Side-chain changes in a nanobody against a Trm112 family protein

The starting design is this nanobody: EVQLVESGGGLVQAGGSLRLSCAASGRTVSTYTMGWFRQAPGKERTFVARILASDGTTYYADSVKGRFTISRDNAKNTVYLQMNSLKPEDTAIYYCAAIQLGYDNKFRYYWGQGTQVTVSS

Its target is a Trm112 family protein from Candidatus Nitrosotalea sp. TS: MEILACPIDKHFPLDIFEVLSKEDVISEGAIFCSKCSRFYPIIDEIPIMLPDELRDKNQEMEFLKKYKDKLPEKIVSKGTPWHL

Computed backbone of the complex, before any changes:
């Protein structure tokens, strides 16, 4: 069983927030590291667990706008590397 | 992979209380975001309560706030749902759930078998 840890600081465990699911798979959601306050979106079933420089800020800002009422304030308003 | 077994369901009179247990094996319950869902006859499965892995923060469906409490006992590797002030509309099969990253790299819900709760008027 693979242990999922923050790709930046290796912190475990991570928090998982569903926005949408299909057939028990989370299709849209967010992963949150409580140690560094980084979030990682799940878009179209793909968890984007990458360093900041490999991530698409514009697309993730649109993701946050789209789901601002369904994700916690610690992600939407205070998350790292960016927030609304 | 986590395996979940619910217990504690049964028949109870309206206004009564019941505590459900979800025993986990494989990995510890603190490694997962855990929750309770329920499915009434002829209805879809709906969210009841969630407890976060990192710090134990809890979330509840509006229909159960103030009446139900989710909790975790790491020493017993068990998640609980304390149900107070039960109403007939709480009648359902209650499922424990964990969110886990599958080896296909997708986050999935993993469910227990369910435990029946029936609330009589």
């Amino acid at each position: 069983m693979e242990i999922l840890a923050c790709p930046i600081d290796k912190h475990f465990p991570l928090d998982i927030f569903e926005v949408l699911s299909k057939e028990d798979v989370i299709s849209e959601g967010a992963i949150f590291c409580s140690k560094c306050s980084r979030f990682y979106p799940i878009i179209d079933e793909i968890p984007i667990m990458l360093p900041d420089e490999l991530r698409d800020k514009n697309q993730e800002m649109e993701f946050l706008k789209k789901y601002k009422d369904k994700l916690p304030e610690k992600i939407v308003s205070k998350g790292t590397p960016w927030h609304l | 992979e986590v395996q979940l077994v619910e217990s504690g369901g049964g028949l109870v009179q309206a206004g009564g209380s019941l505590r459900l247990s979800c025993a986990a094996s494989g990995r510890t319950v603190s490694t997962y975001t855990m929750g309770w869902f329920r499915q009434a006859p002829g209805k879809e499965r709906t969210f009841v309560a969630r407890i976060l892995a990192s710090d134990g923060t809890t979330y509840y469906a509006d229909s159960v706030k103030g009446r139900f409490t989710i909790s975790r006992d790491n020493a017993k590797n068990t998640v609980y749902l304390q149900m107070n002030s039960l109403k007939p509309e709480d009648t359902a099969i209650y499922y424990c759930a964990a969110i886990q990253l599958g080896y296909d790299n997708k986050f999935r819900y993993y469910w227990g078998q369910g435990t029946q709760v029936t609330v009589s008027s």

All structures and binding outcomes here come from computational prediction, not measurement. Numbering is sequential along each chain, and residues are the nanobody's unless marked as the target's.

Initially, CDR1 reaches target Met1 and Ile16, while CDR2 lies along target Pro13, Asp15 and Phe17. CDR3 sets Phe107 into a hydrophobic patch (target Leu4, Ile16, Ile26, Ile31, Ile42 and Pro47) and pairs Lys106 with target Glu45.

1. Problem: What does p.Thr33Asp + p.Asp55Ser + p.Tyr109Lys do to the starting design? Solution: The modelled interface improves, making this the running best. Ser55 hydrogen-bonds to target Asp15, where Asp55 brought like charges together. Lys109 replaces tyrosine's hydrogen bond to target Glu18 with a salt bridge and also bonds to target Ser21. Both plausibly suit this acidic surface, although Asp33 puts a new negative charge near target Asp15.

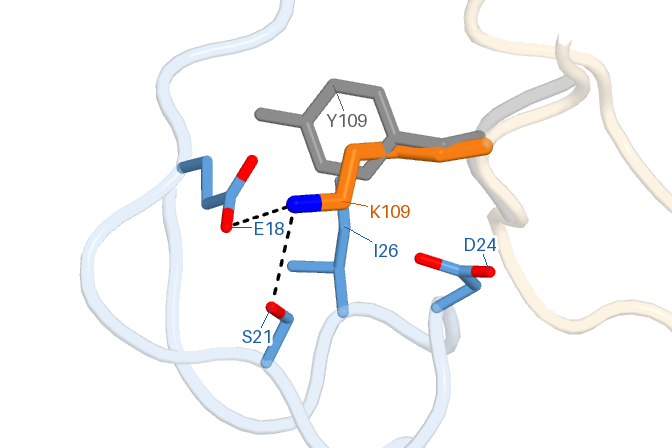
Close-up of p.Tyr109Lys with target Glu18, Ser21, Asp24 and Ile26, showing the old side chain gray, the new orange and the target blue. Only one of the repeated predictions is pictured each time, with dashes for its possible hydrogen bonds; the description keeps to bonds found in a majority of the models.

2. Problem: How does p.Ser30Arg + p.Arg108His compare with the running best? Solution: The modelled interaction gets weaker, and the pair is dropped. In CDR1, Arg30 loses serine's hydrogen bond to the backbone of target Glu2. His108 rests on target Val25 as arginine did, but Lys109 lets go of target Ser21.

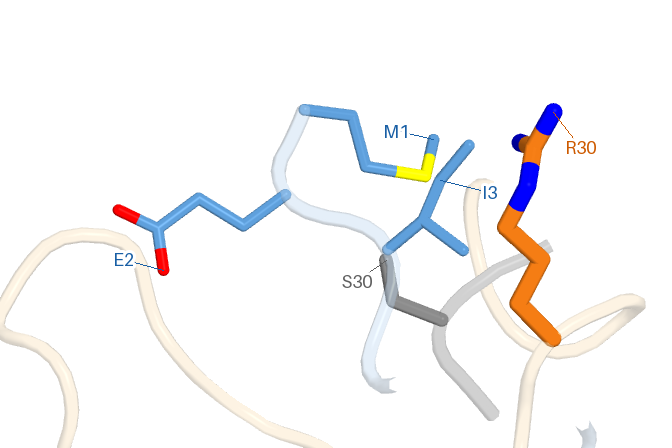
The p.Ser30Arg change beside target Met1, Glu2 and Ile3.

3. Problem: What follows from p.Ser30Ile + p.Tyr103Arg + p.Arg108Leu? Solution: It is predicted to be very damaging and is discarded. Previously, Ser30 bonded to target Glu2, Tyr103 grazed that residue, and Arg108 touched target Val25. The variant cannot be placed reliably, so its contacts offer no explanation.

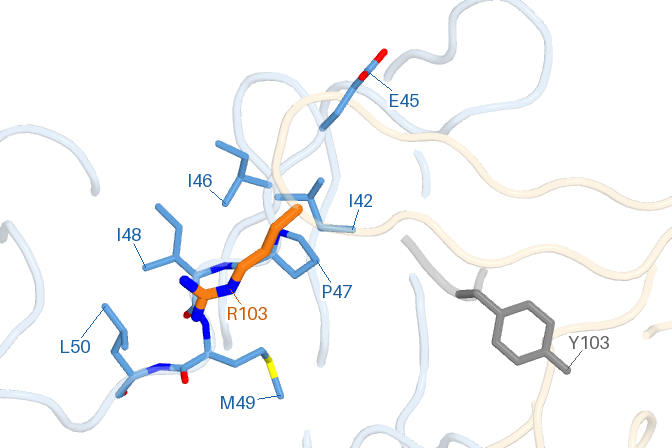
An overlay of p.Tyr103Arg near target Glu45, Pro47 and Met49.

4. Problem: What is the effect of p.Thr57Asp + p.Phe107Leu? Solution: The modelled interaction gets stronger, and both changes are kept. Thr57 had no stable partner, whereas Asp57 forms a salt bridge with target Lys74. Leu107 keeps the backbone bond to target Ile26 and covers the hydrophobic patch except target Pro47, so an aromatic ring seems unnecessary.

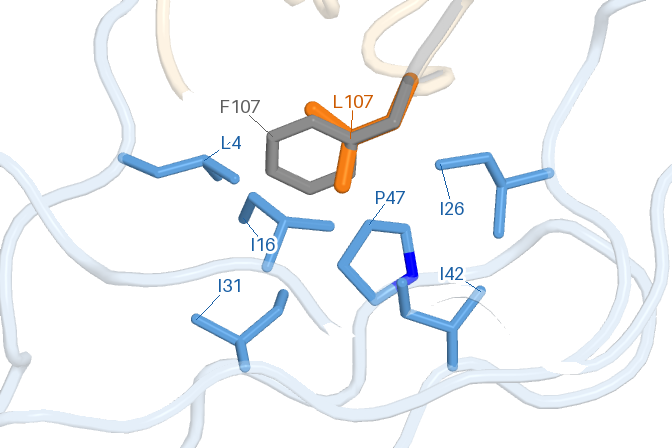
The p.Phe107Leu change among target Leu4, Ile16, Ile26, Ile31, Ile42 and Pro47.

5. Problem: How does p.Tyr32Ala + p.Ser55Asp + p.Lys109Tyr fare? Solution: It is expected to hurt, so the running best stands. Ala32 gives up tyrosine's contacts with target Leu4, Pro13 and Ile16. Asp55 again faces the like charge of target Asp15, and Tyr109 cannot form a salt bridge with target Glu18. Any of these could contribute.

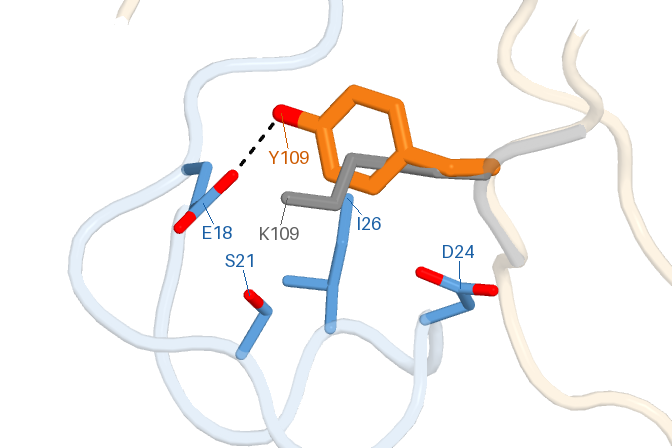
The p.Lys109Tyr change with target Glu18, Ser21 and Asp24.

6. Problem: What happens with p.Ala53Asp + p.Arg108Gln? Solution: The modelled interface deteriorates sharply, and neither change stays. Asp53 still touches target Pro13 but loses the backbone bond to target Asp15, perhaps through charge repulsion. Gln108 moves from target Val25 to target Asp24 and removes a positive charge near that acid.

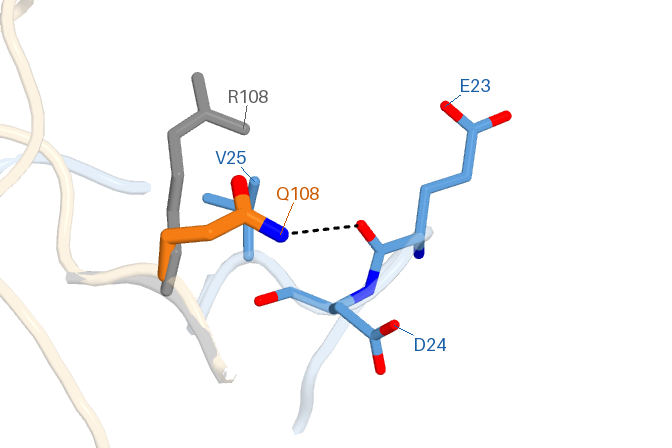
The p.Arg108Gln change beside target Glu23, Asp24 and Val25.

7. Problem: What does p.Ser54Gly + p.Asn105Gly do? Solution: It is predicted to impair binding and is set aside. Gly54 retains a backbone bond to target Asp15 but lacks the hydroxyl that bonded to target His11 and Ser34. Position 105 only brushes target Pro47 either way, making the lost serine the likelier cause.

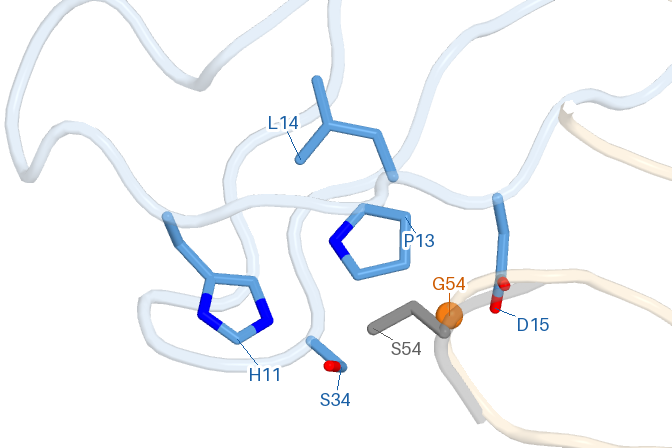
The p.Ser54Gly change with target His11, Asp15 and Ser34.

8. Problem: And p.Ser54Lys + p.Tyr59Phe + p.Arg108Thr? Solution: The modelled interaction gets much weaker, leaving the running best in place. Lysine may be too long for serine's niche by target His11 and Ser34. However, no dependable pose emerges, and the residues that grazed target Phe17 (Tyr59) and touched target Val25 (Arg108) change too.

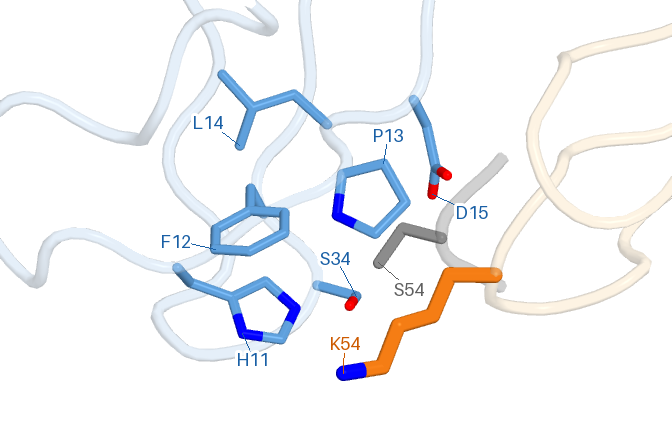
The p.Ser54Lys change with target His11, Pro13 and Ser34.

9. Problem: How does p.Tyr32Leu + p.Ile99Val + p.Lys109Gln compare? Solution: The modelled interface deteriorates, and the set is dropped. Leu32 makes none of tyrosine's contacts, while Val99 still touches target Ile16 and Ile26. Gln109 keeps the backbone bond to target Asp24 but loses target Glu18 and Ser21, again suggesting that lysine's charge matters.

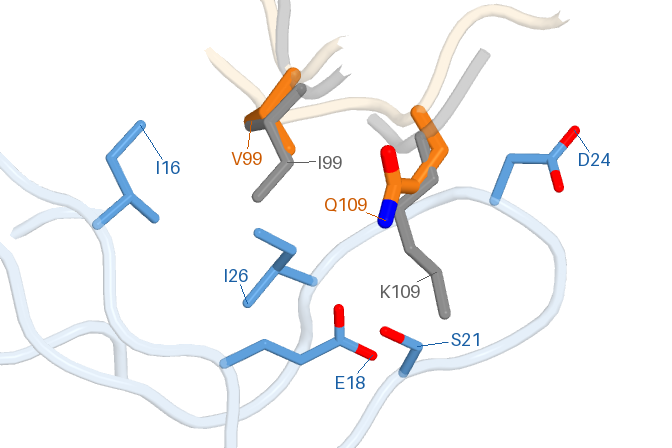
The p.Lys109Gln + p.Ile99Val changes with target Ile16, Glu18 and Ile26.

10. Problem: What comes of p.Ser54Tyr + p.Ser55Arg + p.Lys109Arg? Solution: It is expected to hurt badly and is not kept. Tyr54 meets target Phe12 and Arg55 bonds to target His11, but both abandon target Asp15, and the nanobody shifts. Arg109 preserves the salt bridge to target Glu18, so bulk in CDR2 is the more probable problem.

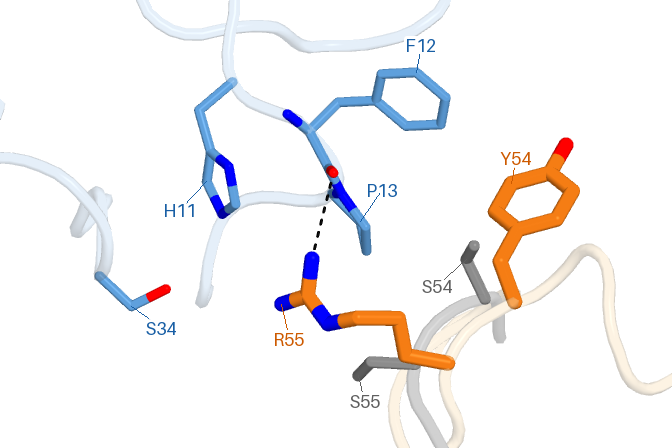
An overlay of p.Ser54Tyr + p.Ser55Arg with target His11, Phe12, Pro13 and Ser34.

11. Problem: What does p.Leu52Phe + p.Ser55Asn + p.Ile99Asn bring? Solution: It is predicted to impair binding severely and is discarded. Phe52 touches target Asp15 and Phe17 as leucine did, but Asn55 loses serine's bonds to target Asp15. Polar Asn99 leaves target Ile16 and scarcely reaches target Ile26, probably a poor match for these hydrophobic neighbours.

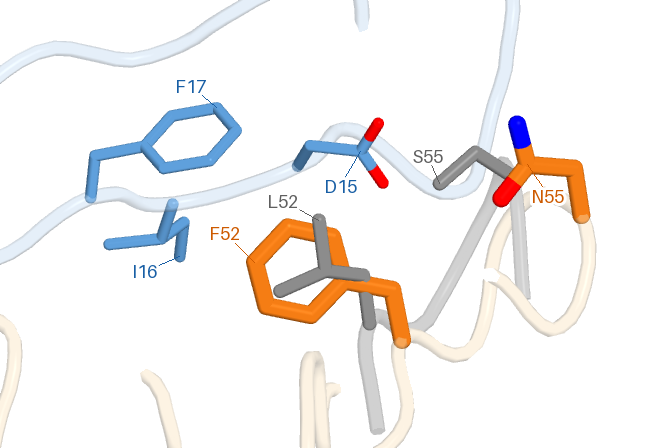
The p.Leu52Phe + p.Ser55Asn changes beside target Asp15, Ile16 and Phe17.

12. Problem: How does p.Leu52Asn + p.Gln100Ile + p.Asn105Gly fare? Solution: It is predicted to be advantageous and becomes the running best. Asn52 trades contact with target Phe17 for a hydrogen bond to the backbone of target Ile16. Position 100 still has no stable partner, and position 105 still skims target Pro47. Elsewhere, Arg50 bonds to target Ile16 and Thr31 meets target Phe12, while Tyr32 leaves target Leu4 and Pro13. The new hydrogen bonds may explain the gain, though no change is isolated.

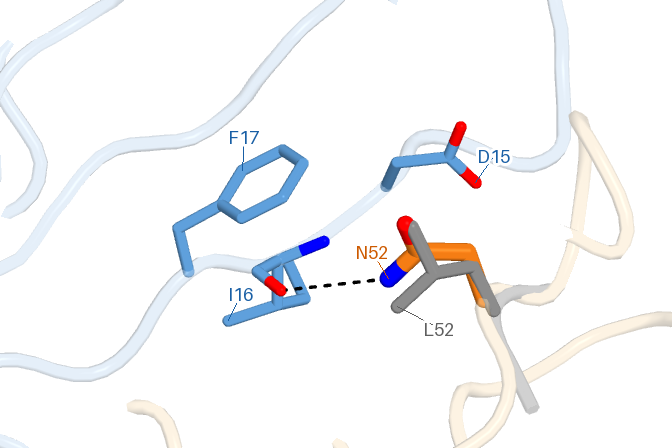
The p.Leu52Asn change beside target Asp15, Ile16 and Phe17.

13. Problem: What is the effect of p.Asp33Thr + p.Asn52Leu + p.Lys109Tyr? Solution: The modelled interaction gets far weaker, so these reversions are rejected. They remove Asp33 and Asn52, both bonded to target Ile16, and the lysine paired with target Glu18. The variant's placement is too uncertain to show what replaces those contacts.

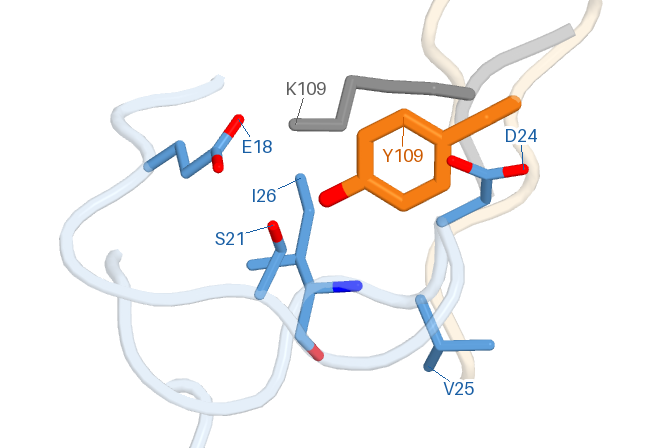
An overlay of p.Lys109Tyr with target Glu18, Ser21 and Asp24.

14. Problem: What happens with p.Leu101Arg + p.Lys106Trp + p.Leu107Pro? Solution: It is predicted to be highly damaging and goes no further. Without a trustworthy pose, the reasons are conjecture. Arg101 brings charge where leucine touched target Leu4, and Trp106 cannot form the salt bridge to target Glu45. Pro107 lacks an amide hydrogen, which could disrupt backbone pairing with target Ile26.

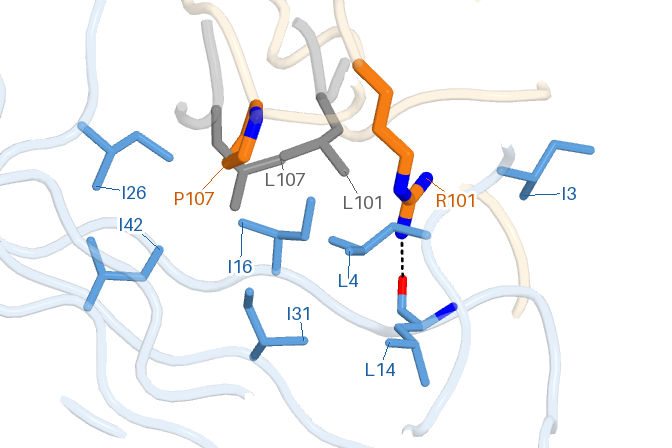
The p.Leu107Pro + p.Leu101Arg changes among target Leu4, Ile16 and Ile26.

15. Problem: What about p.Thr31Lys + p.Asp33Lys + p.Arg108Asn? Solution: This step is expected to hurt greatly and is dropped. The replaced residues contacted target Phe12, Ile16 and Val25, respectively, and the new ones cannot be located reliably. Adding lysines near an acidic surface evidently guarantees nothing.

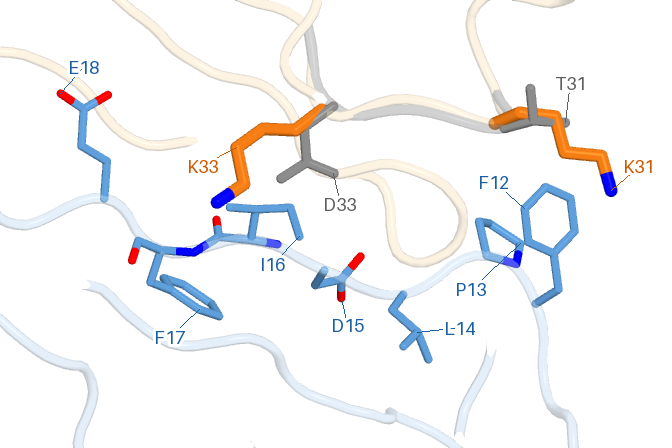
An overlay of p.Asp33Lys + p.Thr31Lys with target Phe12, Asp15 and Ile16.

16. Problem: What does p.Asp33Thr + p.Lys109Tyr do with Asn52 retained? Solution: The modelled interface deteriorates greatly, and the running best stands. Thr33 keeps the hydrogen bond to target Ile16 but no longer nestles against it. Tyr109 exchanges the salt bridge to target Glu18 for a hydrogen bond and loses target Ser21. The lost charge pair fits steps 5 and 9, although position 33 may share responsibility.

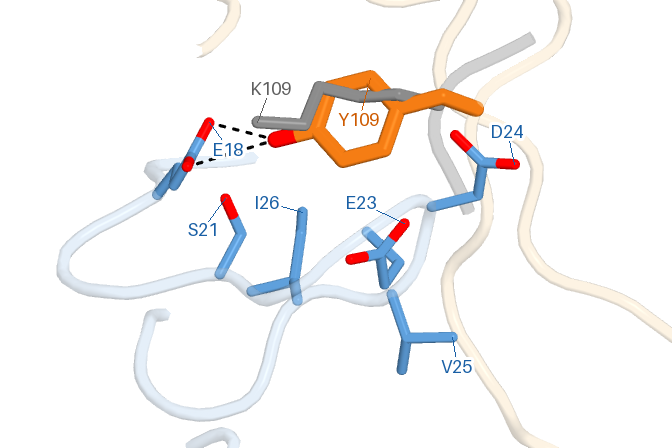
The p.Lys109Tyr change with target Glu18, Ser21, Asp24 and Ile26.

The overall best combines steps 1, 4 and 12, and is predicted to bind far better than the start, with a confidently modelled interface: EVQLVESGGGLVQAGGSLRLSCAASGRTVSTYDMGWFRQAPGKERTFVARINASSGDTYYADSVKGRFTISRDNAKNTVYLQMNSLKPEDTAIYYCAAIILGYDGKLRKYWGQGTQVTVSS

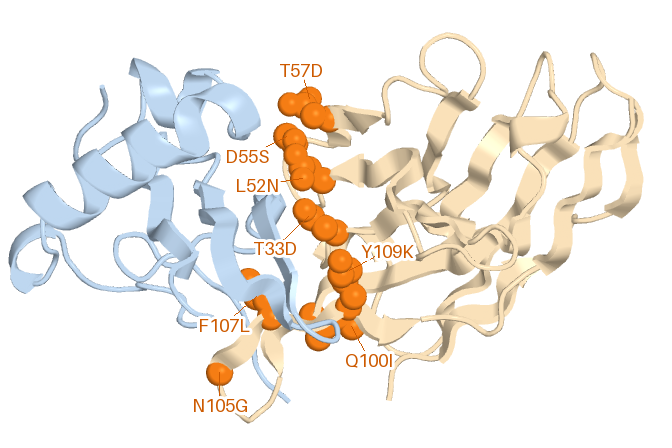
The final complex, with the target pale blue, the nanobody pale orange and side chains that differ from the start as orange spheres.

For this target, the predictions favor hydrophobic side chains at 99, 101 and 107 over the patch around target Leu4, Ile16 and Ile26, with backbone pairing preserved at 107 and 109. Around it they favor complementary charges: Lys109 with target Glu18, Lys106 with target Glu45, and Asp57 with target Lys74. Along target His11 to Ile16, they favor compact hydrogen-bonding residues, namely Asp33, Asn52, Ser54 and Ser55. Because the changes came in groups, each preference is an inference, but the predictions argue against bulk at 54 and 55, acids at 53 and 55, polar residues or proline in the hydrophobic patch, and a neutral side chain at 109.